Designing a minibinder for a bacterial bS18-alanine N-acetyltransferase

The starting design is a 63-residue minibinder with three strands and a helix, aimed at a bacterial [ribosomal protein bS18]-alanine N-acetyltransferase.

Target: MDFYIKNVSKNDLAEILEIEKVCHARPWDEKAFNVEISKFFSALSFFFAARDKASDRLLGYIIADKIADYAHISNVAVAPEFRKNGIATGLLKQVERQVFAAGLSSLTLEVRENNEAALEMYKKFGYEIKGRRPKFYEDKYDGLIMWKRL

Starting design: MKKEKYYKVTFSVVKGDETKEFELLLPESKYSAEEVGLVMYAVKKALAKEYKGFVIVGNRVVN

Here is the predicted structure of the unmutated complex.
């Protein structure tokens, strides 16, 4: 599958909302994404989308918030039918490049303890577990806080 | 009673197994999306200064 990564625009929002609904148990609503787009335009976040080169369909997105001297990935999603095509990897590489280019030295994220595929991917990228939030997801699964020095 | 709509913004700081959570309610009648983003950034900076050694996570708009 051949895809490209772009900066978010307002025209992406409808497709982002469709993916959000199917990817997350507690999906963000439109006003949450409007805030994140405003933060990106103010250089307070990093917000990228992946699109299919042939069809121009939105395949996934990643959002990282700027926090003082590091950034935190607050949302990442890939449409279920396009998973295992390197899209999440491509989005992660882009956000890491742009966070580093912005002068920030670290990137952090949270992953459900039972999301074995994502956890394995982040470990391969050099992320290490630094903390956890007990039973954060559905009052059942811990959230693992992972860090990488870029 | 008139139902006020809010940006409900949550912040979490984590160190090891210790978590502290914070919440702000920002009335939609008084805050634009841009202003909410600026407030979120300012709060994260203040939390990073006060909670050294903690990782700031979970700052999101809900509702």

The binder's third strand runs across the target's Ile67, Tyr70 and His72. Its first strand and the following loop meet the target's Arg132, Arg133 and Ile145, while its helix reaches the target's Val35 and Leu44. All structures and effects here are computed, not measured, with each effect judged by comparing predicted interfaces. Each step makes a substitution in the best design so far.

1. Q: What does V14I do in the binder's first strand? A: The modelled interface deteriorates sharply. Val14 rests against the target's Arg133 and Ile145, but with isoleucine the binder cannot be placed reliably. Only a methylene group is added, which suggests a snug site.

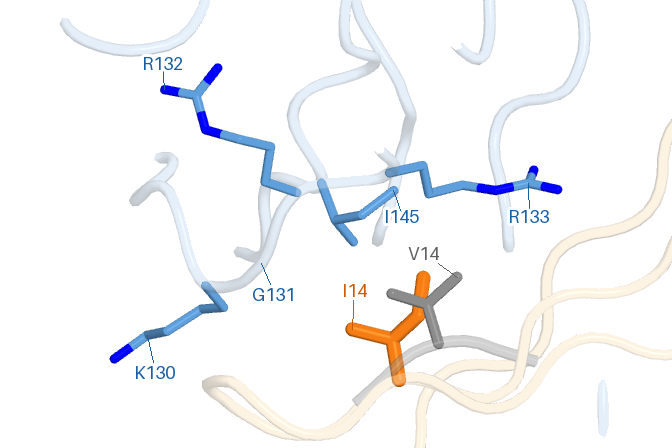
V14I near the target's Arg133 and Ile145, with the old side chain gray, the new one orange and target residues blue. Only one of the repeated predictions is pictured each time, with dashes for its possible hydrogen bonds; the discussion ignores those that don't recur across predictions.

2. Q: How does G58K fare in the third strand? A: Predicted affinity decreases greatly. Gly58 only grazes the target's His72 and Arg133, and the lysine variant has no trustworthy placement. A long, positive side chain may be hard to accommodate in this particular design.

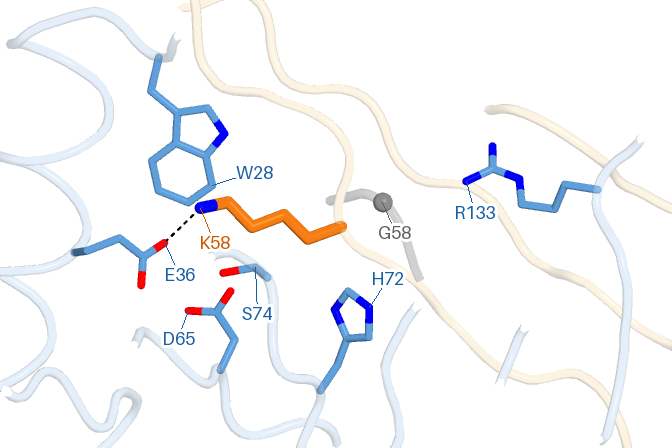
G58K with the target's Trp28, Asp65, His72 and Arg133.

3. Q: What follows from G16E, in the loop after the first strand? A: The predicted effect is strongly negative. The binder's Gly16 forms a backbone-to-backbone hydrogen bond with the target's Arg132, while glutamate leaves the binding arrangement uncertain. Glycine allows backbone angles that other residues resist, and this loop may need them.

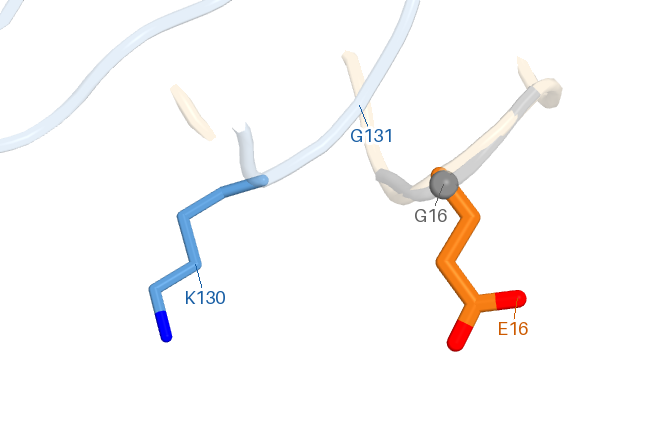
G16E beside the target's Lys130 and Gly131.

4. Q: What happens with N59S in the third strand? A: Predicted affinity is essentially unchanged, and Asn59 stays. Asparagine hydrogen-bonds to the target's Asp65, which the shorter serine scarcely reaches. The binder's Val57 trades packing against the target's His72 for a backbone hydrogen bond to it, and Gly16 loses its bond to the target's Arg132. These shifts may offset one another.

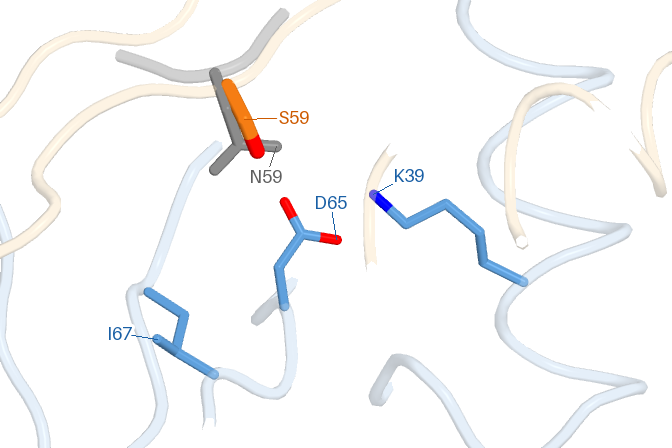
N59S with the target's Lys39, Asp65 and Ile67.

5. Q: And R60Q, one position along? A: The modelled interface improves, and Gln60 is carried forward. Both arginine and glutamine lie against the target's Trp28, while the binder's Asn59 loses its hydrogen bond to the target's Asp65. The contacts do not explain the gain, though a shorter, neutral side chain may suit a target surface rich in positive charge.

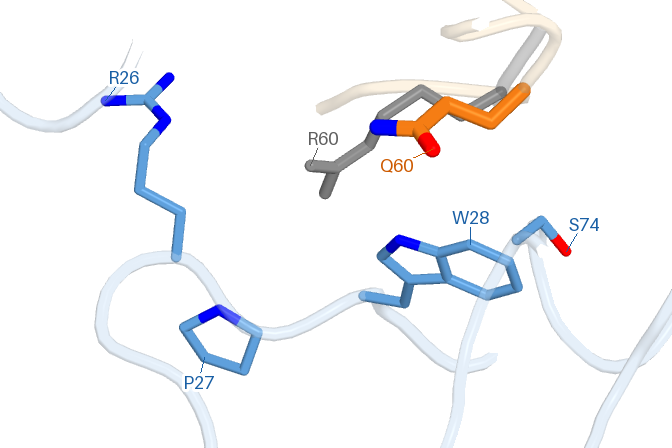
R60Q near the target's Arg26, Pro27 and Trp28.

6. Q: What does G58R do in the third strand, with Gln60 in place? A: The predicted effect is negative, by a wide margin. Glycine's light touch on the target's His72 and Arg133 gives way to a complex that cannot be modelled with confidence. As with lysine, bulk or charge may be the difficulty in this sequence context.

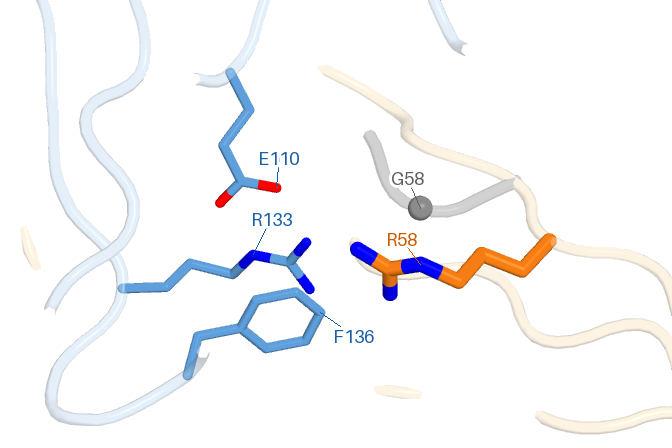
G58R laid onto the earlier design's pose, with the target's Glu110, Arg133 and Phe136.

7. Q: How does K15L play out in the first strand? A: Predicted affinity decreases steeply. The binder's Lys15 has no consistent contact with the target, yet the leucine variant lacks a dependable binding position. Contacts offer no explanation, and the cause could lie within the binder itself.

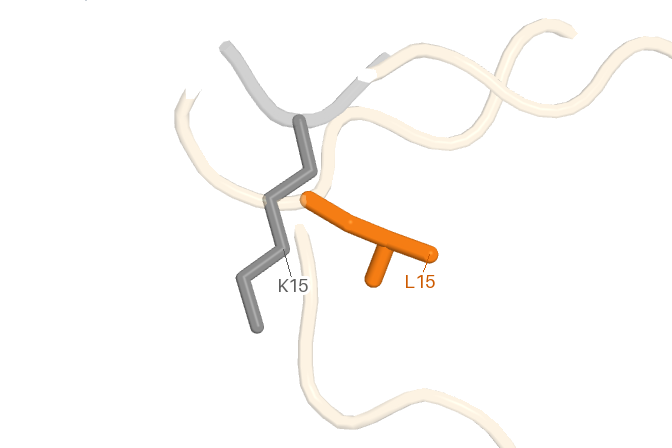
K15L, with no target residue close enough to be drawn.

8. Q: What comes of K44E in the binder's helix? A: The modelled interface deteriorates severely. Lys44 forms a salt bridge with the target's Asp65 and leans on its Ile67, but also sits near the like charge of its Lys39. Glutamate yields no reliable arrangement, plausibly because it would bring a negative charge up to Asp65.

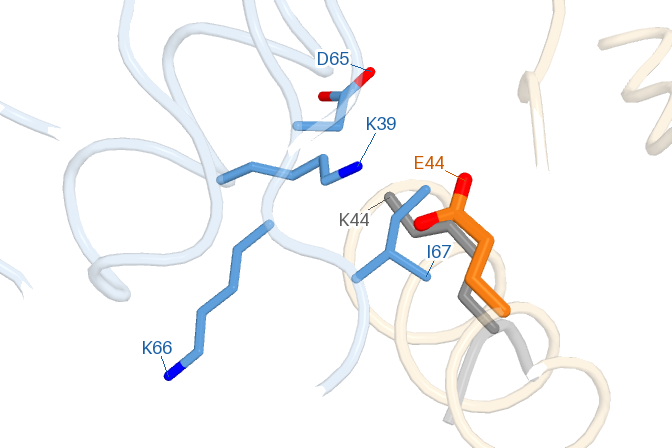
K44E with the target's Lys39, Asp65, Lys66 and Ile67.

9. Q: What about K44A at the same position? A: Predicted affinity increases, and Ala44 joins the best design so far. Alanine keeps the packing against the target's Ile67 and sheds both the salt bridge to Asp65 and the repulsion from Lys39. With opposite target charges nearby, either lysine or glutamate would face a repelling neighbor, which a small neutral residue presumably avoids.

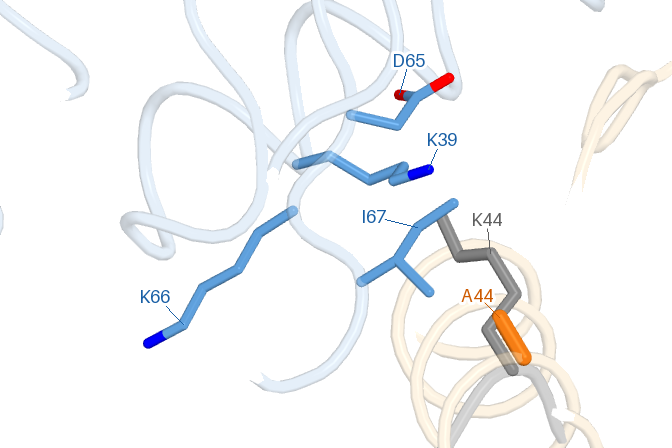
K44A with the target's Lys39, Asp65, Lys66 and Ile67.

10. Q: How does V61K fare, late in the third strand? A: Its predicted effect is heavily negative. The binder's Val61 nestles against the target's Ala32 and Val35, whereas the lysine variant cannot be positioned with any certainty. That nonpolar patch, next to the target's Lys31, is probably a poor home for a positive charge.

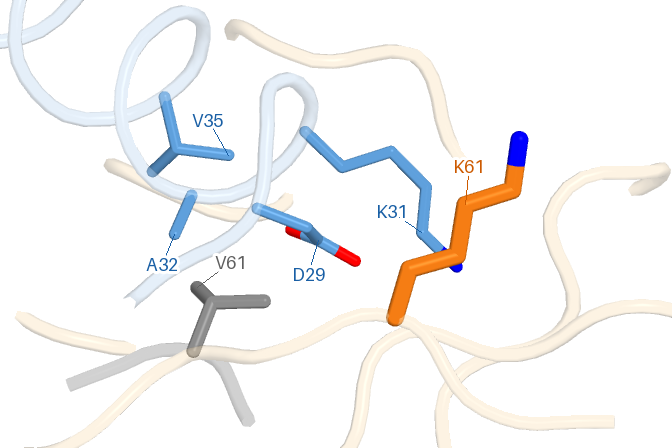
V61K laid onto the earlier design's pose, with the target's Asp29, Lys31, Ala32 and Val35.

11. Q: What does Q60F do in the third strand? A: The modelled interface holds about level, so Gln60 remains. In the best design so far, glutamine both touches and hydrogen-bonds to the target's Trp28. Phenylalanine lies instead against the target's Ala32 and Val35, and the binder's Val62 gains contact with the target's Asp29 and Lys31. The new packing seems to balance what is lost.

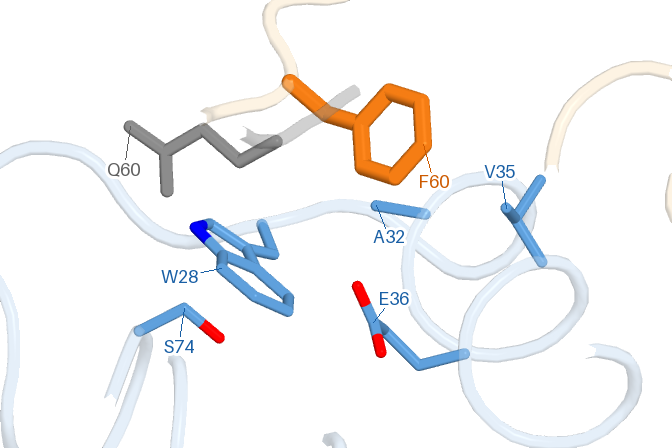
Q60F with the target's Trp28, Ala32 and Val35.

12. Q: What follows from A33G in the helix? A: The predicted effect is about neutral, and Ala33 is retained. Alanine presses on the target's Val35, while glycine merely brushes Val35 and Ser38. Elsewhere, the binder's Lys45 meets the target's Ala68 and its Val61 gains a backbone hydrogen bond to Asp29, while its Tyr7 leaves the target's Lys31. The methyl group appears dispensable.

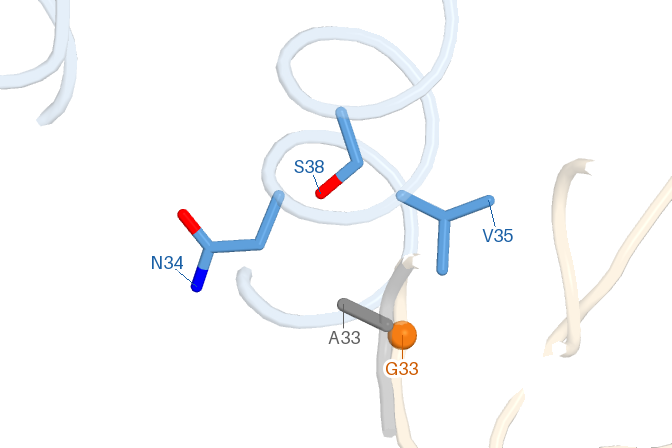
A33G beside the target's Asn34, Val35 and Ser38.

13. Q: What happens with Y7W in the first strand? A: Predicted affinity decreases. Tyrosine and tryptophan both cover the target's Lys31 and Val35, so the larger ring finds no new partner. The binder's Lys45 gains contact with the target's Ala68, but its Lys5 now sits near the target's Lys31, and that repulsion may account for the loss.

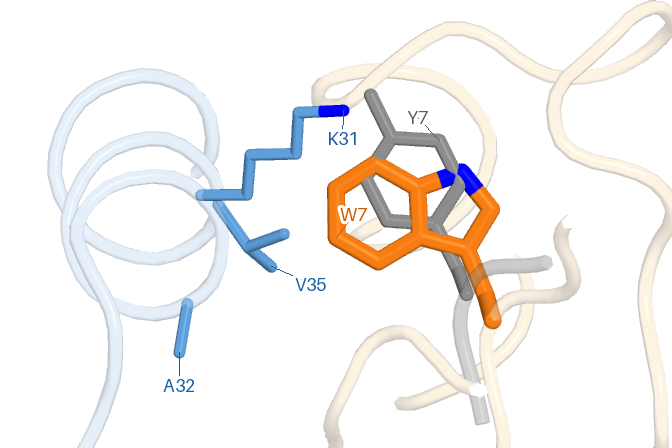
Y7W with the target's Lys31, Ala32 and Val35.

14. Q: How does G37Y play out in the helix? A: The modelled interface deteriorates drastically. The binder's Gly37 just skims the target's Val35, Lys39 and Leu44, and no credible placement emerges with tyrosine. The helix probably passes too close to the target here to admit a ring.

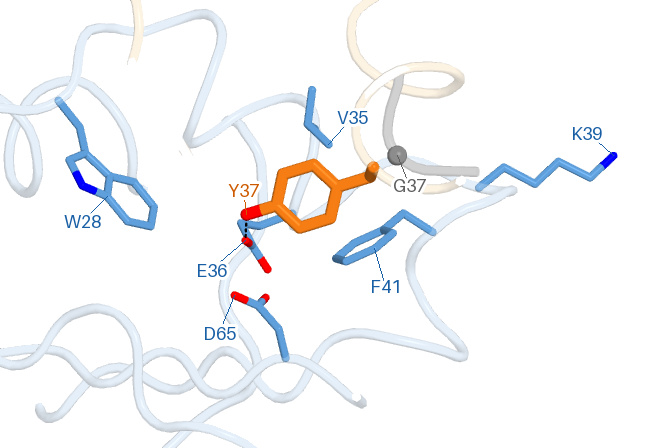
G37Y among the target's Trp28, Val35, Glu36, Lys39 and Asp65.

15. Q: What does G58R do in the third strand, with both Gln60 and Ala44 in place? A: The predicted effect is positive, and Arg58 is kept. Glycine grazes the target's His72, while arginine lightly touches its Trp28. The binder's Lys45 gains packing on the target's Ala68 and its Val61 a backbone hydrogen bond to Asp29, while its Thr19 leaves the target's Arg133. These contacts hardly explain the gain. Only K44A separates this sequence from that of step 6, so removing Lys44 may make room for arginine or relieve charge repulsion.

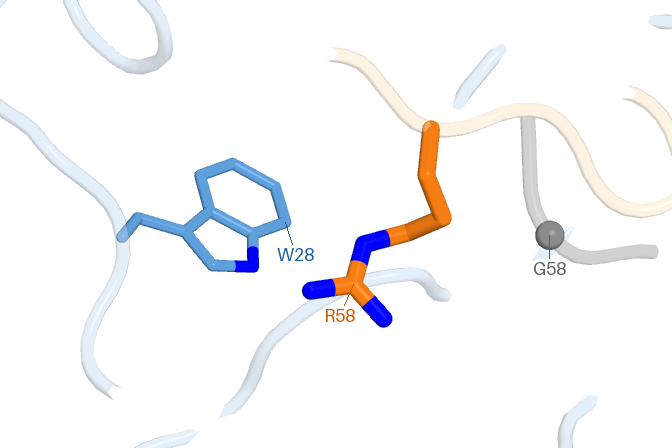
G58R near the target's Trp28, with the old binder laid onto the new pose.

16. Q: What comes of E28Y, in the loop before the helix? A: The modelled interface deteriorates. The binder's Glu28 both lies against the target's Lys31 and forms a salt bridge with it. Tyrosine preserves only the packing, so the missing charge pair is the likely cost.

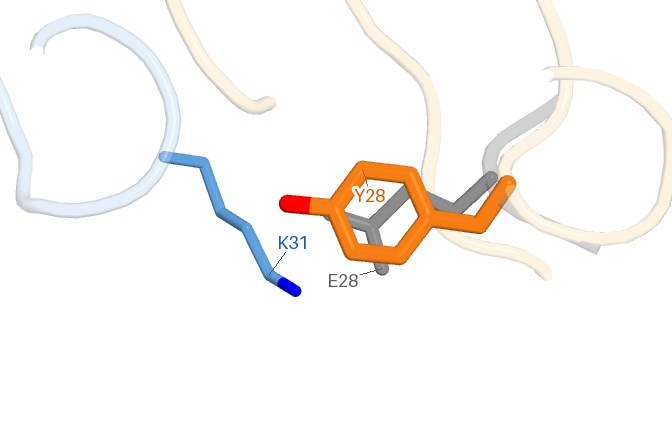
E28Y beside the target's Lys31.

The best design overall comes from step 15 and carries K44A+G58R+R60Q. Its interface is modelled with confidence, and its predicted affinity is far above that of the start.

Final design: MKKEKYYKVTFSVVKGDETKEFELLLPESKYSAEEVGLVMYAVAKALAKEYKGFVIVRNQVVN

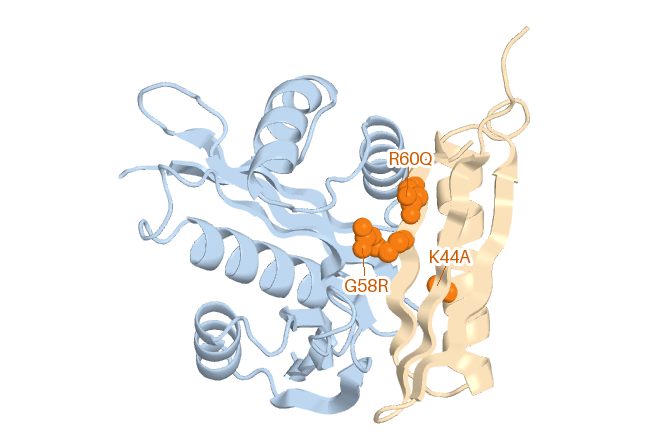
The whole final complex, with the target pale blue, the binder pale orange and the side chains that differ from the start as orange spheres.

In this model the binder's third strand has shifted along the target. Phe54 takes over from Val55 against the target's Thr108, Ile145 and Trp147, while Val55 replaces Ile56 in packing on the target's Ile67 and bonding through the backbone to its Tyr70.

The predictions favor nonpolar side chains along that stretch, and a compact valine at binder position 14 against the target's Arg133 and Ile145. At the target's Lys31 and Val35, they prefer tyrosine to tryptophan at binder position 7, with glutamate at 28 to pair with the lysine. They also favor small, neutral alanine at 44, glutamine or phenylalanine over arginine at 60, and glycine at 16 and 37. Arginine at 58 is predicted to help only once Ala44 is present. The modelled results argue against added bulk at binder positions 14 and 37, glutamate at 16, leucine at 15, either charge at 44, and lysine in place of Val61.